# Review of a nanobody design against Csm2

The target is the bacterial CRISPR system Cms protein Csm2.

Target sequence: MKMDKDSSLKLANKLSEDAKKIAQLWEGERGASKNKIRKFFSEFRRIERVYKNGGSTDESFYRILPQLKLIISKVYYDSQRSGNSLPMSIKSFFEKEIKSISVKEDFEEFMLYFEAILGFANLKN

Starting nanobody, numbered sequentially rather than by an antibody scheme: QVQLQESGGGLVQPGGSLRLSCAASGSIEVFAVMGWYRQAPGKQRELVAAITRLGSTNYADSVKGRFTISRDNAKNTVYLQMNSLKPEDTAVYYCTAFDAEDMERYWGQGTQVTVSS

This is the structural model for those sequences.
């Protein structure tokens, strides 16, 4: 399918400029540790694996969508129960991005975006 | 274990050009992001340029329009073309690669770039 110019420019900017901005914010946040963020990335990767093993179809996406939406609750719960909870900026990031995922293409783009953020960020334990 | 080997550094006059290369010991298609950091004496290491697996690029503001990052998956190599070099670009340049599978960042040993008249 031919992607229009506006959609292509928005995606390119998201994977470059936007991802770098988020990475810089995370590098500056107290509590934005590699280990804490790795736990949530691993959860997204597990869900992505199930989606891909189901053939990356609309059906396989809608089957995993409830698990994806539940991550918002997990982020909120972990933030309140730990002395080293995730910063509000990162909690808000996950909530905003997950709420924006409604079709399989949204999920696929989010995984690329999150991967790019992690690749730009030089996080510490 | 991935190894990264930089080459192409050296001494150059202001306004000159250099091309840095970073050869990986294995396929670079597995890395989510590859790029270049630099560290000048007495300063913190800073990101210079990065390129994602899908080819999206990012540059430090101080090098935009002068530096170009690229990758050649067939040669397992990432390049940094540095044009219009300034004394402020003098630093050790480090190749880096991030593997999302193990959440680990790999570094080369660095190559010196010196811009001096």
């Amino acid at each position: 399918m031919k992607m229009d110019k506006d959609s292509s420019l928005k995606l390119a900017n998201k994977l470059s400029e936007d991802a770098k901005k988020i990475a810089q914010l995370w590098e500056g946040e107290r509590g934005a540790s590699k280990n804490k963020i790795r736990k949530f990335f691993s959860e997204f990767r597990r869900i992505e694996r199930v989606y891909k093993n189901g053939g990356s179809t609309d059906e396989s996406f809608y089957r995993i969508l409830p698990q994806l939406k539940l991550i918002i609750s997990k982020v909120y719960y972990d933030s309140q129960r730990s002395g080293n909870s995730l910063p509000m900026s990162i909690k808000s990031f996950f909530e905003k991005e997950i709420k924006s995922i409604s079709v399989k293409e949204d999920f696929e783009e989010f995984m690329l975006y999150f991967e790019a953020i992690l690749g730009f960020a030089n996080l510490k334990n | 274990q991935v190894q990264l080997q930089e080459s192409g550094g050296g001494l150059v006059q202001p306004g000159g050009s250099l091309r840095l290369s970073c050869a990986a010991s294995g396929s670079i298609e597995v890395f989510a992001v590859m790029g270049w950091y630099r560290q000048a004496p007495g300063k913190q290491r800073e990101l210079v340029a990065a390129i994602t697996r899908l080819g999206s690029t990012n540059y430090a503001d101080s090098v935009k329009g002068r530096f170009t990052i690229s990758r050649d998956n067939a040669k397992n190599t990432v390049y940094l073309q540095m044009n219009s070099l300034k004394p402020e670009d003098t630093a050790v340049y480090y190749c880096t690669a991030f593997d999302a599978e193990d959440m680990e960042r790999y570094w080369g040993q660095g190559t010196q770039v010196t811009v001096s008249s």

All structures and outcomes here are computed predictions, with nothing measured in the lab.

Mutant 1. With tryptophan in place of Met103 and serine in place of Arg105, the binder's predicted association is strongly disfavored relative to the starting design. In that design, CDR3's Met103 lies against target Arg38, Phe41 and Leu118, while Arg105 hydrogen-bonds to the target backbone at Gly119 and Ala121. The mutant cannot be placed reliably, and neither swap can be blamed alone.

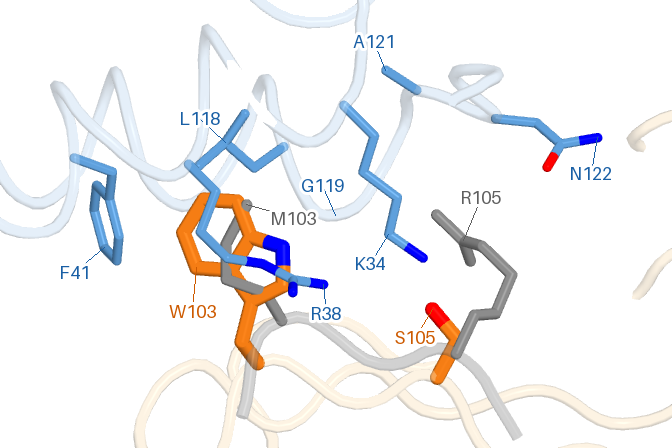
Tryptophan in place of Met103 and serine in place of Arg105, with old side chains gray, new ones orange, and target residues, including Phe41 and Gly119, blue. In every panel, a dashed line is a polar contact in that particular model; some don't hold up in repeat predictions, and the text doesn't count them.

Mutant 2. When you put lysine in place of the binder's Thr52, predicted affinity falls sharply. This CDR2 threonine only grazes target Leu15 and Ala116. There is no dependable model of the new complex, but a long, charged side chain may fit poorly beside these nonpolar residues. The starting design remains the current lead.

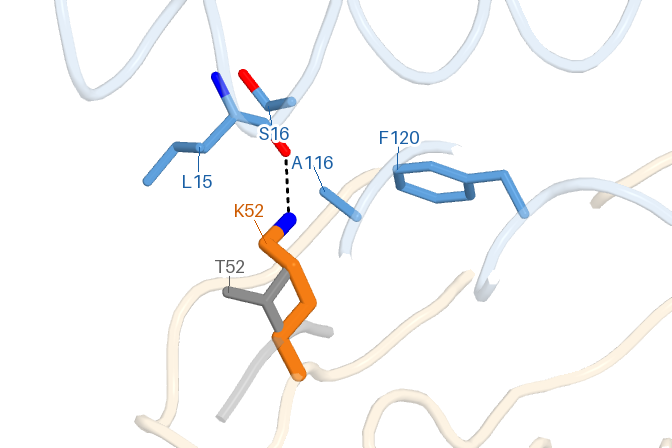
Lysine in place of Thr52, with target Leu15, Ala116 and Phe120.

Mutant 3. Giving the binder alanine in place of Ser56, threonine in place of Asn58, alanine in place of Glu101 and tryptophan in place of Met103 seems favorable to predicted binding. Tryptophan keeps methionine's packing partners and also reaches target Lys34 and Ile37. In CDR2, Ala56 shifts from target Leu15 to Ala12, and Thr58 hydrogen-bonds to target Glu17 and Lys20. Binder position 101 gives up its salt bridge to target Arg45. Broader packing may outweigh that loss, though no single swap can take the credit. All four carry forward, and tryptophan's acceptance here casts suspicion on the serine in mutant 1.

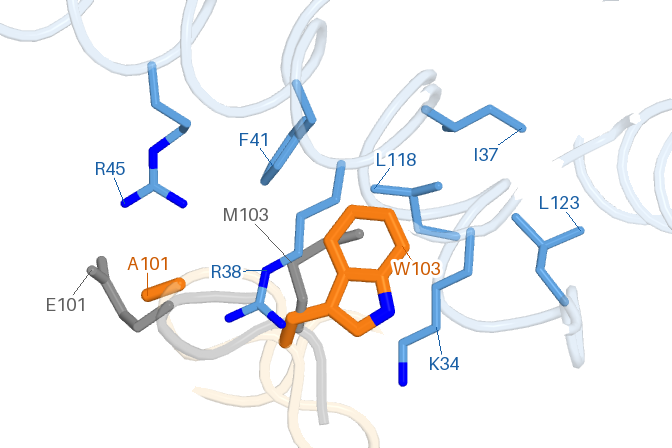
Tryptophan in place of Met103 and alanine in place of Glu101, with target Lys34, Ile37, Phe41 and Arg45.

Mutant 4. Leucine in place of Phe98 with tyrosine in place of Ala100 is predicted to reduce affinity greatly compared with the current lead. The lead's Phe98 covers target Leu118 and Gly119, and its Ala100 meets target Phe41. Losing a flat ring at one site or adding bulk at the other could spoil the fit, but no trustworthy pose emerges to distinguish them.

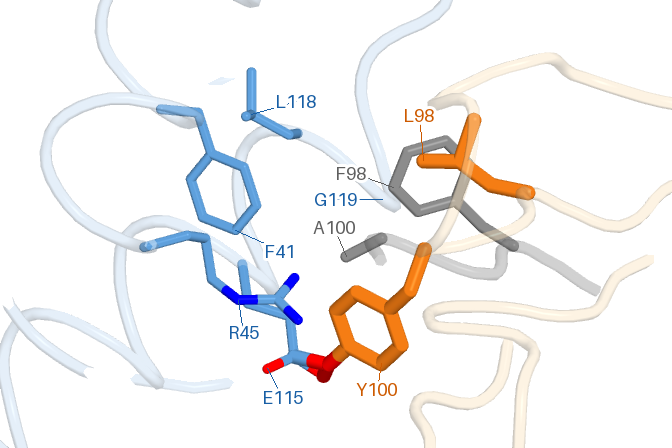
Leucine in place of Phe98 and tyrosine in place of Ala100, with target Phe41, Leu118 and Gly119.

Mutant 5. With glycine in place of Ala32, asparagine in place of Val33, leucine in place of Ala56 and threonine in place of Arg105, the nanobody is expected to bind far more weakly. In the lead, Ala32 touches target Glu115, Val33 sits on target Ala116, Gly119 and Phe120, and Ala56 meets target Ala12. The lead's Arg105 hydrogen-bonds to target Asn122 and the nearby backbone. Threonine may be too short for those bonds, or asparagine too polar for valine's site, but the mutant's placement is too uncertain to tell.

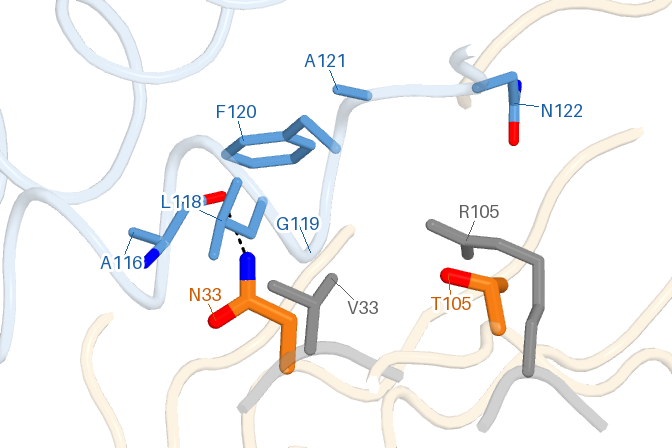
Asparagine in place of Val33 and threonine in place of Arg105, with target Gly119, Phe120 and Asn122.

Mutant 6. For the binder carrying phenylalanine in place of Trp103, modelled association is favored over the current lead. Both rings contact target Lys34, Ile37, Arg38, Phe41 and Leu118. Elsewhere, framework Tyr37 gains a hydrogen bond to the backbone of target Phe120, while some packing is lost, including that of binder Leu47 on the same residue. The smaller ring may let the nanobody settle differently, though its own contacts do not explain the gain. Phenylalanine is kept.

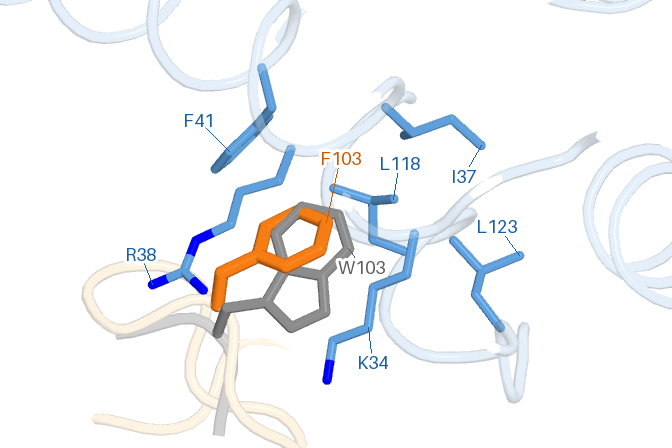
Phenylalanine in place of Trp103, with target Lys34, Ile37, Arg38, Phe41 and Leu118.

Mutant 7. When you give the binder isoleucine in place of Ala56, tyrosine in place of Thr58, tryptophan in place of Phe98 and aspartate in place of Phe103, computed affinity drops steeply. The first three enlarge side chains already in contact with target Leu15, Lys20, Leu118, Gly119 and Phe120. The last replaces a ring in a largely nonpolar site with a charge. Crowding and lost hydrophobic contact are both plausible, with no credible complex to inspect.

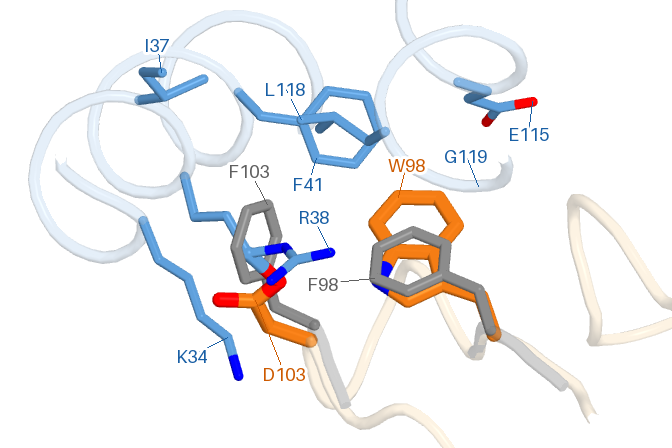
Tryptophan in place of Phe98 and aspartate in place of Phe103, with target Arg38, Phe41 and Leu118.

Mutant 8. Tyrosine in place of the current lead's Val33 appears highly unfavorable to predicted binding. It still meets target Gly119 and Phe120, but binder Tyr37 loses its hydrogen bond to the latter, and binder Thr52 and Thr58 lose packing on target Phe120 and Lys20, respectively. Binder Arg105 gains contact with target Asn122, evidently too little to compensate. Glycine allows a close approach, so the large ring probably disturbs a fit that suits compact valine.

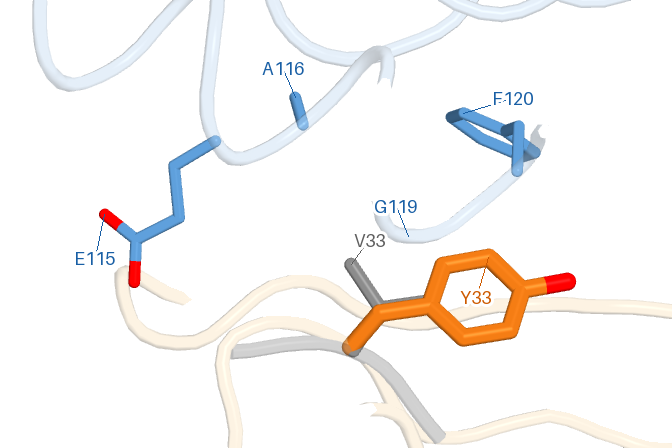
Tyrosine in place of Val33, with target Gly119 and Phe120.

Mutant 9. Aspartate in place of Ala101 is predicted to roughly preserve the current lead's affinity. Alanine scarcely reaches target Arg45, whereas aspartate forms a salt bridge with it. However, the backbone of binder Ala100 loses its hydrogen bond to that arginine. This trade, along with the cost of stripping water from the charges, may cancel any benefit. Alanine stays.

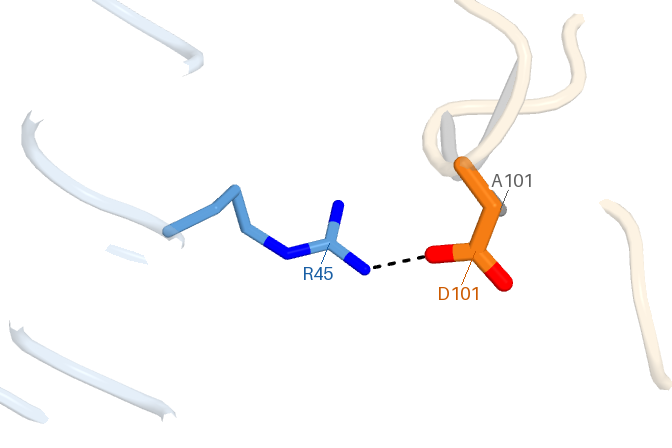
Aspartate in place of Ala101, with target Arg45.

Mutant 10. After receiving valine in place of Leu54 and isoleucine in place of Thr57, the nanobody is predicted to bind more strongly. Valine retains the contact with target Leu112. Isoleucine only brushes target Ser16, where threonine brushed both it and Glu17. These nearly unchanged contacts do not account for the improvement. Both CDR2 swaps join the current lead.

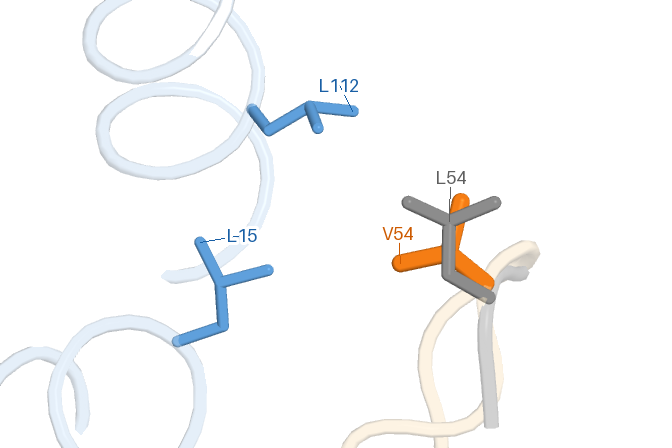
Valine in place of Leu54, with target Leu15 and Leu112.

Mutant 11. For the binder with serine in place of Asp99 and lysine in place of Arg105, computed association is favored over the current lead. Neither residue at 99 has a lasting contact with Csm2. Lysine keeps the hydrogen bonds to the target backbone at Gly119 and Ala121, drops the one at Leu118, and adds packing on Gly119 and a bond to Asn122. Its ammonium group plausibly suits the carbonyls exposed where this helix ends, although serine could also help by altering the CDR3 loop. Both are kept, despite a lost salt bridge between binder Asp61 and target Lys20.

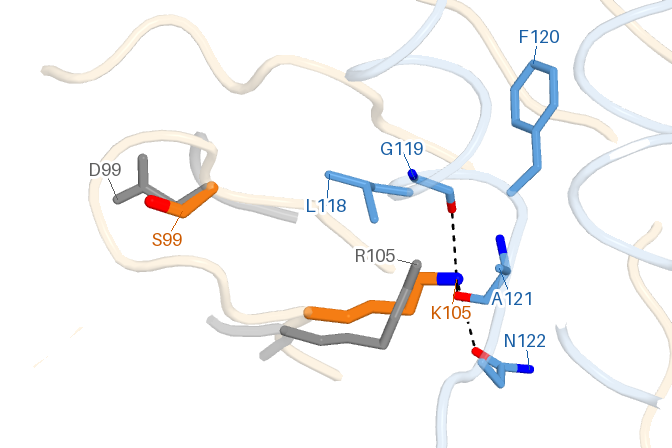
Serine in place of Asp99 and lysine in place of Arg105, with target Gly119, Ala121 and Asn122.

Mutant 12. When you put proline in place of the binder's Phe103, predicted affinity holds about level. Proline touches target Arg38 and Phe41 but no longer reaches Lys34, Ile37 or Leu118. Binder Glu104 and Lys105 also lose their links to target Lys34 and Asn122, respectively. Meanwhile, binder Phe98 picks up target Phe41 and Glu115, which suggests that a neighboring ring can compensate. The current lead keeps phenylalanine.

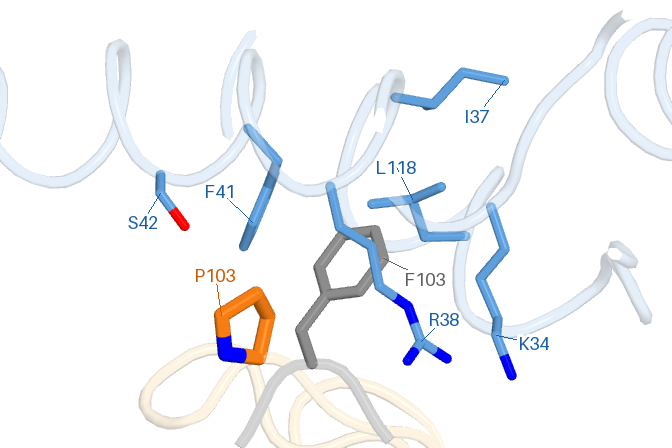
Proline in place of Phe103, with target Ile37, Arg38, Phe41 and Leu118.

Mutant 13. Arginine in place of the current lead's Ala50 seems unfavorable to modelled binding. Like alanine, it rests on target Phe120, and it adds a hydrogen bond to that residue's backbone. Yet binder Tyr37 loses its own bond there and its contact with target Asn122, while binder Thr58 stops packing against target Lys20. The long side chain probably displaces more than it contributes.

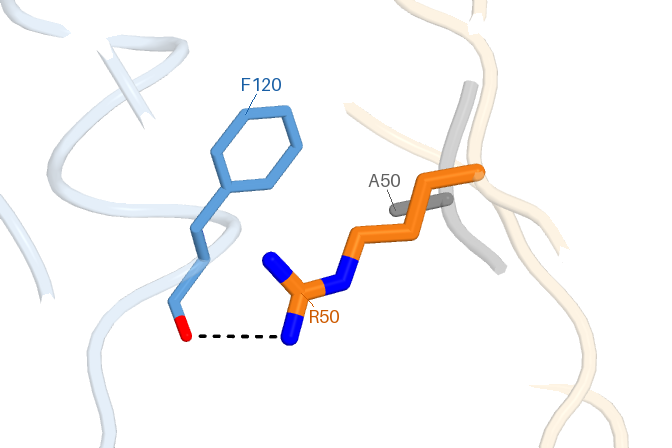
Arginine in place of Ala50, with target Phe120.

Mutant 14. Tyrosine in place of Phe98 with leucine in place of Phe103 is predicted to lower affinity relative to the current lead. Tyrosine still covers target Leu118 and Gly119. Leucine holds target Arg38 and Phe41 and adds Ser42, but leaves Lys34, Ile37 and Leu118. These losses resemble proline's, without the extra packing from binder position 98. That may explain the difference, though the added hydroxyl could carry its own cost.

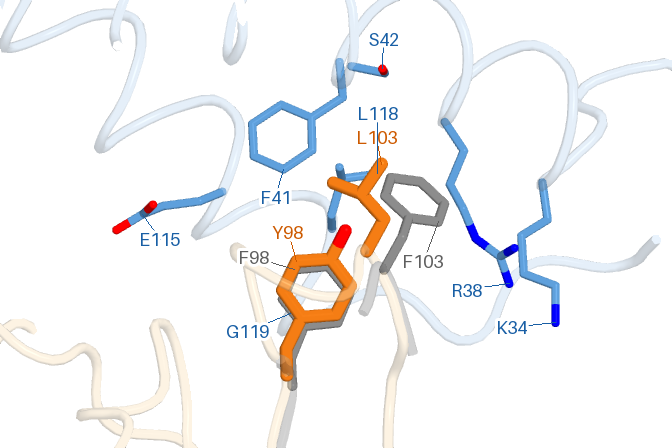
Tyrosine in place of Phe98 and leucine in place of Phe103, with target Arg38, Phe41, Ser42 and Leu118.

Mutant 15. With phenylalanine in place of Arg53, the nanobody is expected to bind more weakly. Arginine forms a salt bridge with target Glu115, while the ring finds no stable partner. Binder Lys105 also loses its bond to target Asn122, but mutant 12 tolerates that loss, so the missing charge pair is the likelier cause.

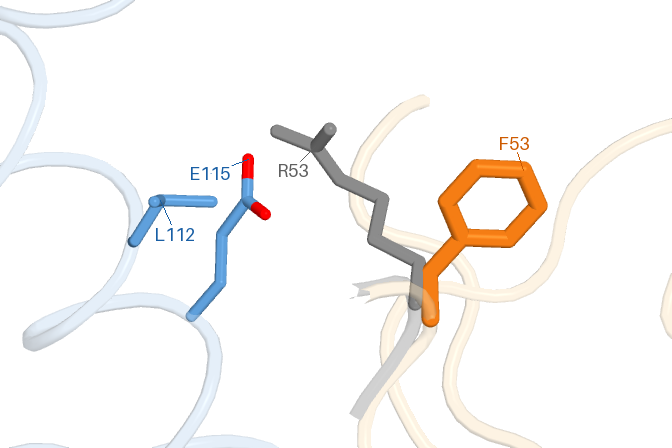
Phenylalanine in place of Arg53, with target Leu112 and Glu115.

Mutant 16. For the binder carrying lysine in place of Ala32 and leucine in place of Thr52, predicted association is disfavored relative to the current lead. Lysine adds a salt bridge to alanine's contact with target Glu115, but binder Arg53 loses its own, and the new charge lies near positively charged target Arg45. Leucine keeps threonine's packing on target Ala116 and Phe120 and adds Leu15. Trading one bridge for another while adding repulsion may be costly, as may leucine's bulk.

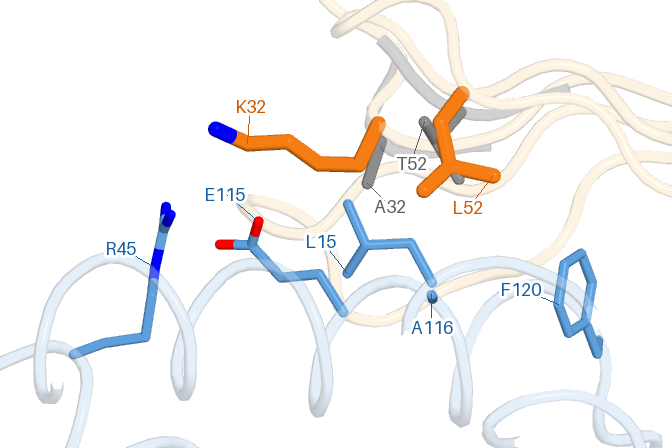
Lysine in place of Ala32 and leucine in place of Thr52, with target Leu15, Arg45, Glu115 and Phe120.

Mutant 17. When you give the binder tyrosine in place of Arg53, isoleucine in place of Ala100, leucine in place of Ala101 and tyrosine in place of Phe103, predicted affinity falls a long way. The salt bridge to target Glu115 disappears, and neither Tyr53 nor Leu101 engages Csm2 consistently. Binder Ile100 meets target Arg45 instead of Phe41, and binder Tyr103 exchanges target Lys34, Ile37 and Leu118 for Ser42 and Arg45. Shifted CDR3 packing probably compounds the lost bridge.

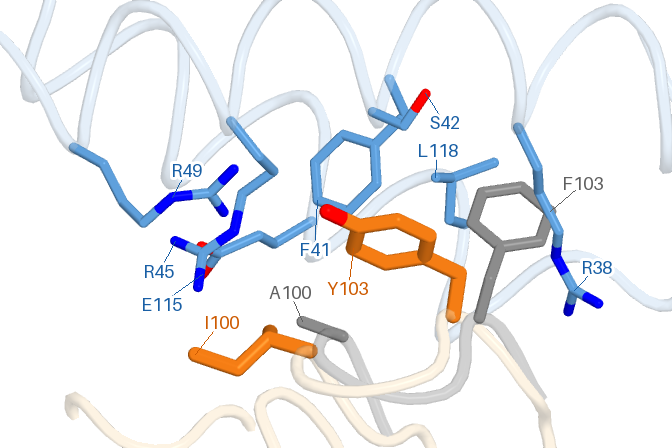
Isoleucine in place of Ala100 and tyrosine in place of Phe103, with target Arg38, Phe41, Ser42 and Arg45.

The best design overall is mutant 11, which also carries the swaps retained from mutants 3, 6 and 10. It differs from the start at Val54, Ala56, Ile57, Thr58, Ser99, Ala101, Phe103 and Lys105. Its predicted binding is far better than the starting nanobody's, and its interface is modelled with confidence.

Final sequence: QVQLQESGGGLVQPGGSLRLSCAASGSIEVFAVMGWYRQAPGKQRELVAAITRVGAITYADSVKGRFTISRDNAKNTVYLQMNSLKPEDTAVYYCTAFSAADFEKYWGQGTQVTVSS

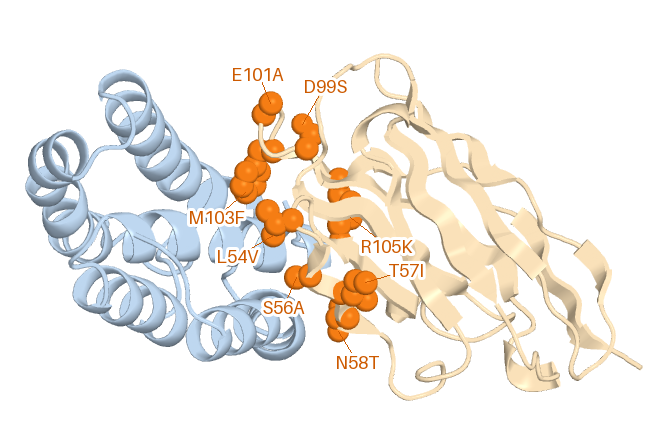
The final complex, with Csm2 pale blue, the nanobody pale orange and side chains that differ from the start as orange spheres.

The predictions favor a close fit around target Gly119 and Phe120. The binder supplies it with compact side chains at 33, 50 and 52, phenylalanine at 98, and hydrogen bonds to the target backbone from Tyr37 and a long, basic residue at 105. They also favor binder Arg53 opposite target Glu115, and modest side chains at 54, 56 and 58 against target Leu112, Leu15 and Lys20. On the target patch around Arg38 and Phe41, phenylalanine at binder position 103 does better than tryptophan, with proline about equal to phenylalanine. Beside it, binder Ala100 provides nonpolar contact and Glu104 pairs with target Lys34 and Arg38.

The predictions argue against bulk at binder positions 33 and 50, lysine at 52, and an aromatic ring in place of Arg53. They also give little reason to add a salt bridge or hydrogen bond that costs an existing one, as happens in the mutants carrying Asp101, Arg50 and Lys32.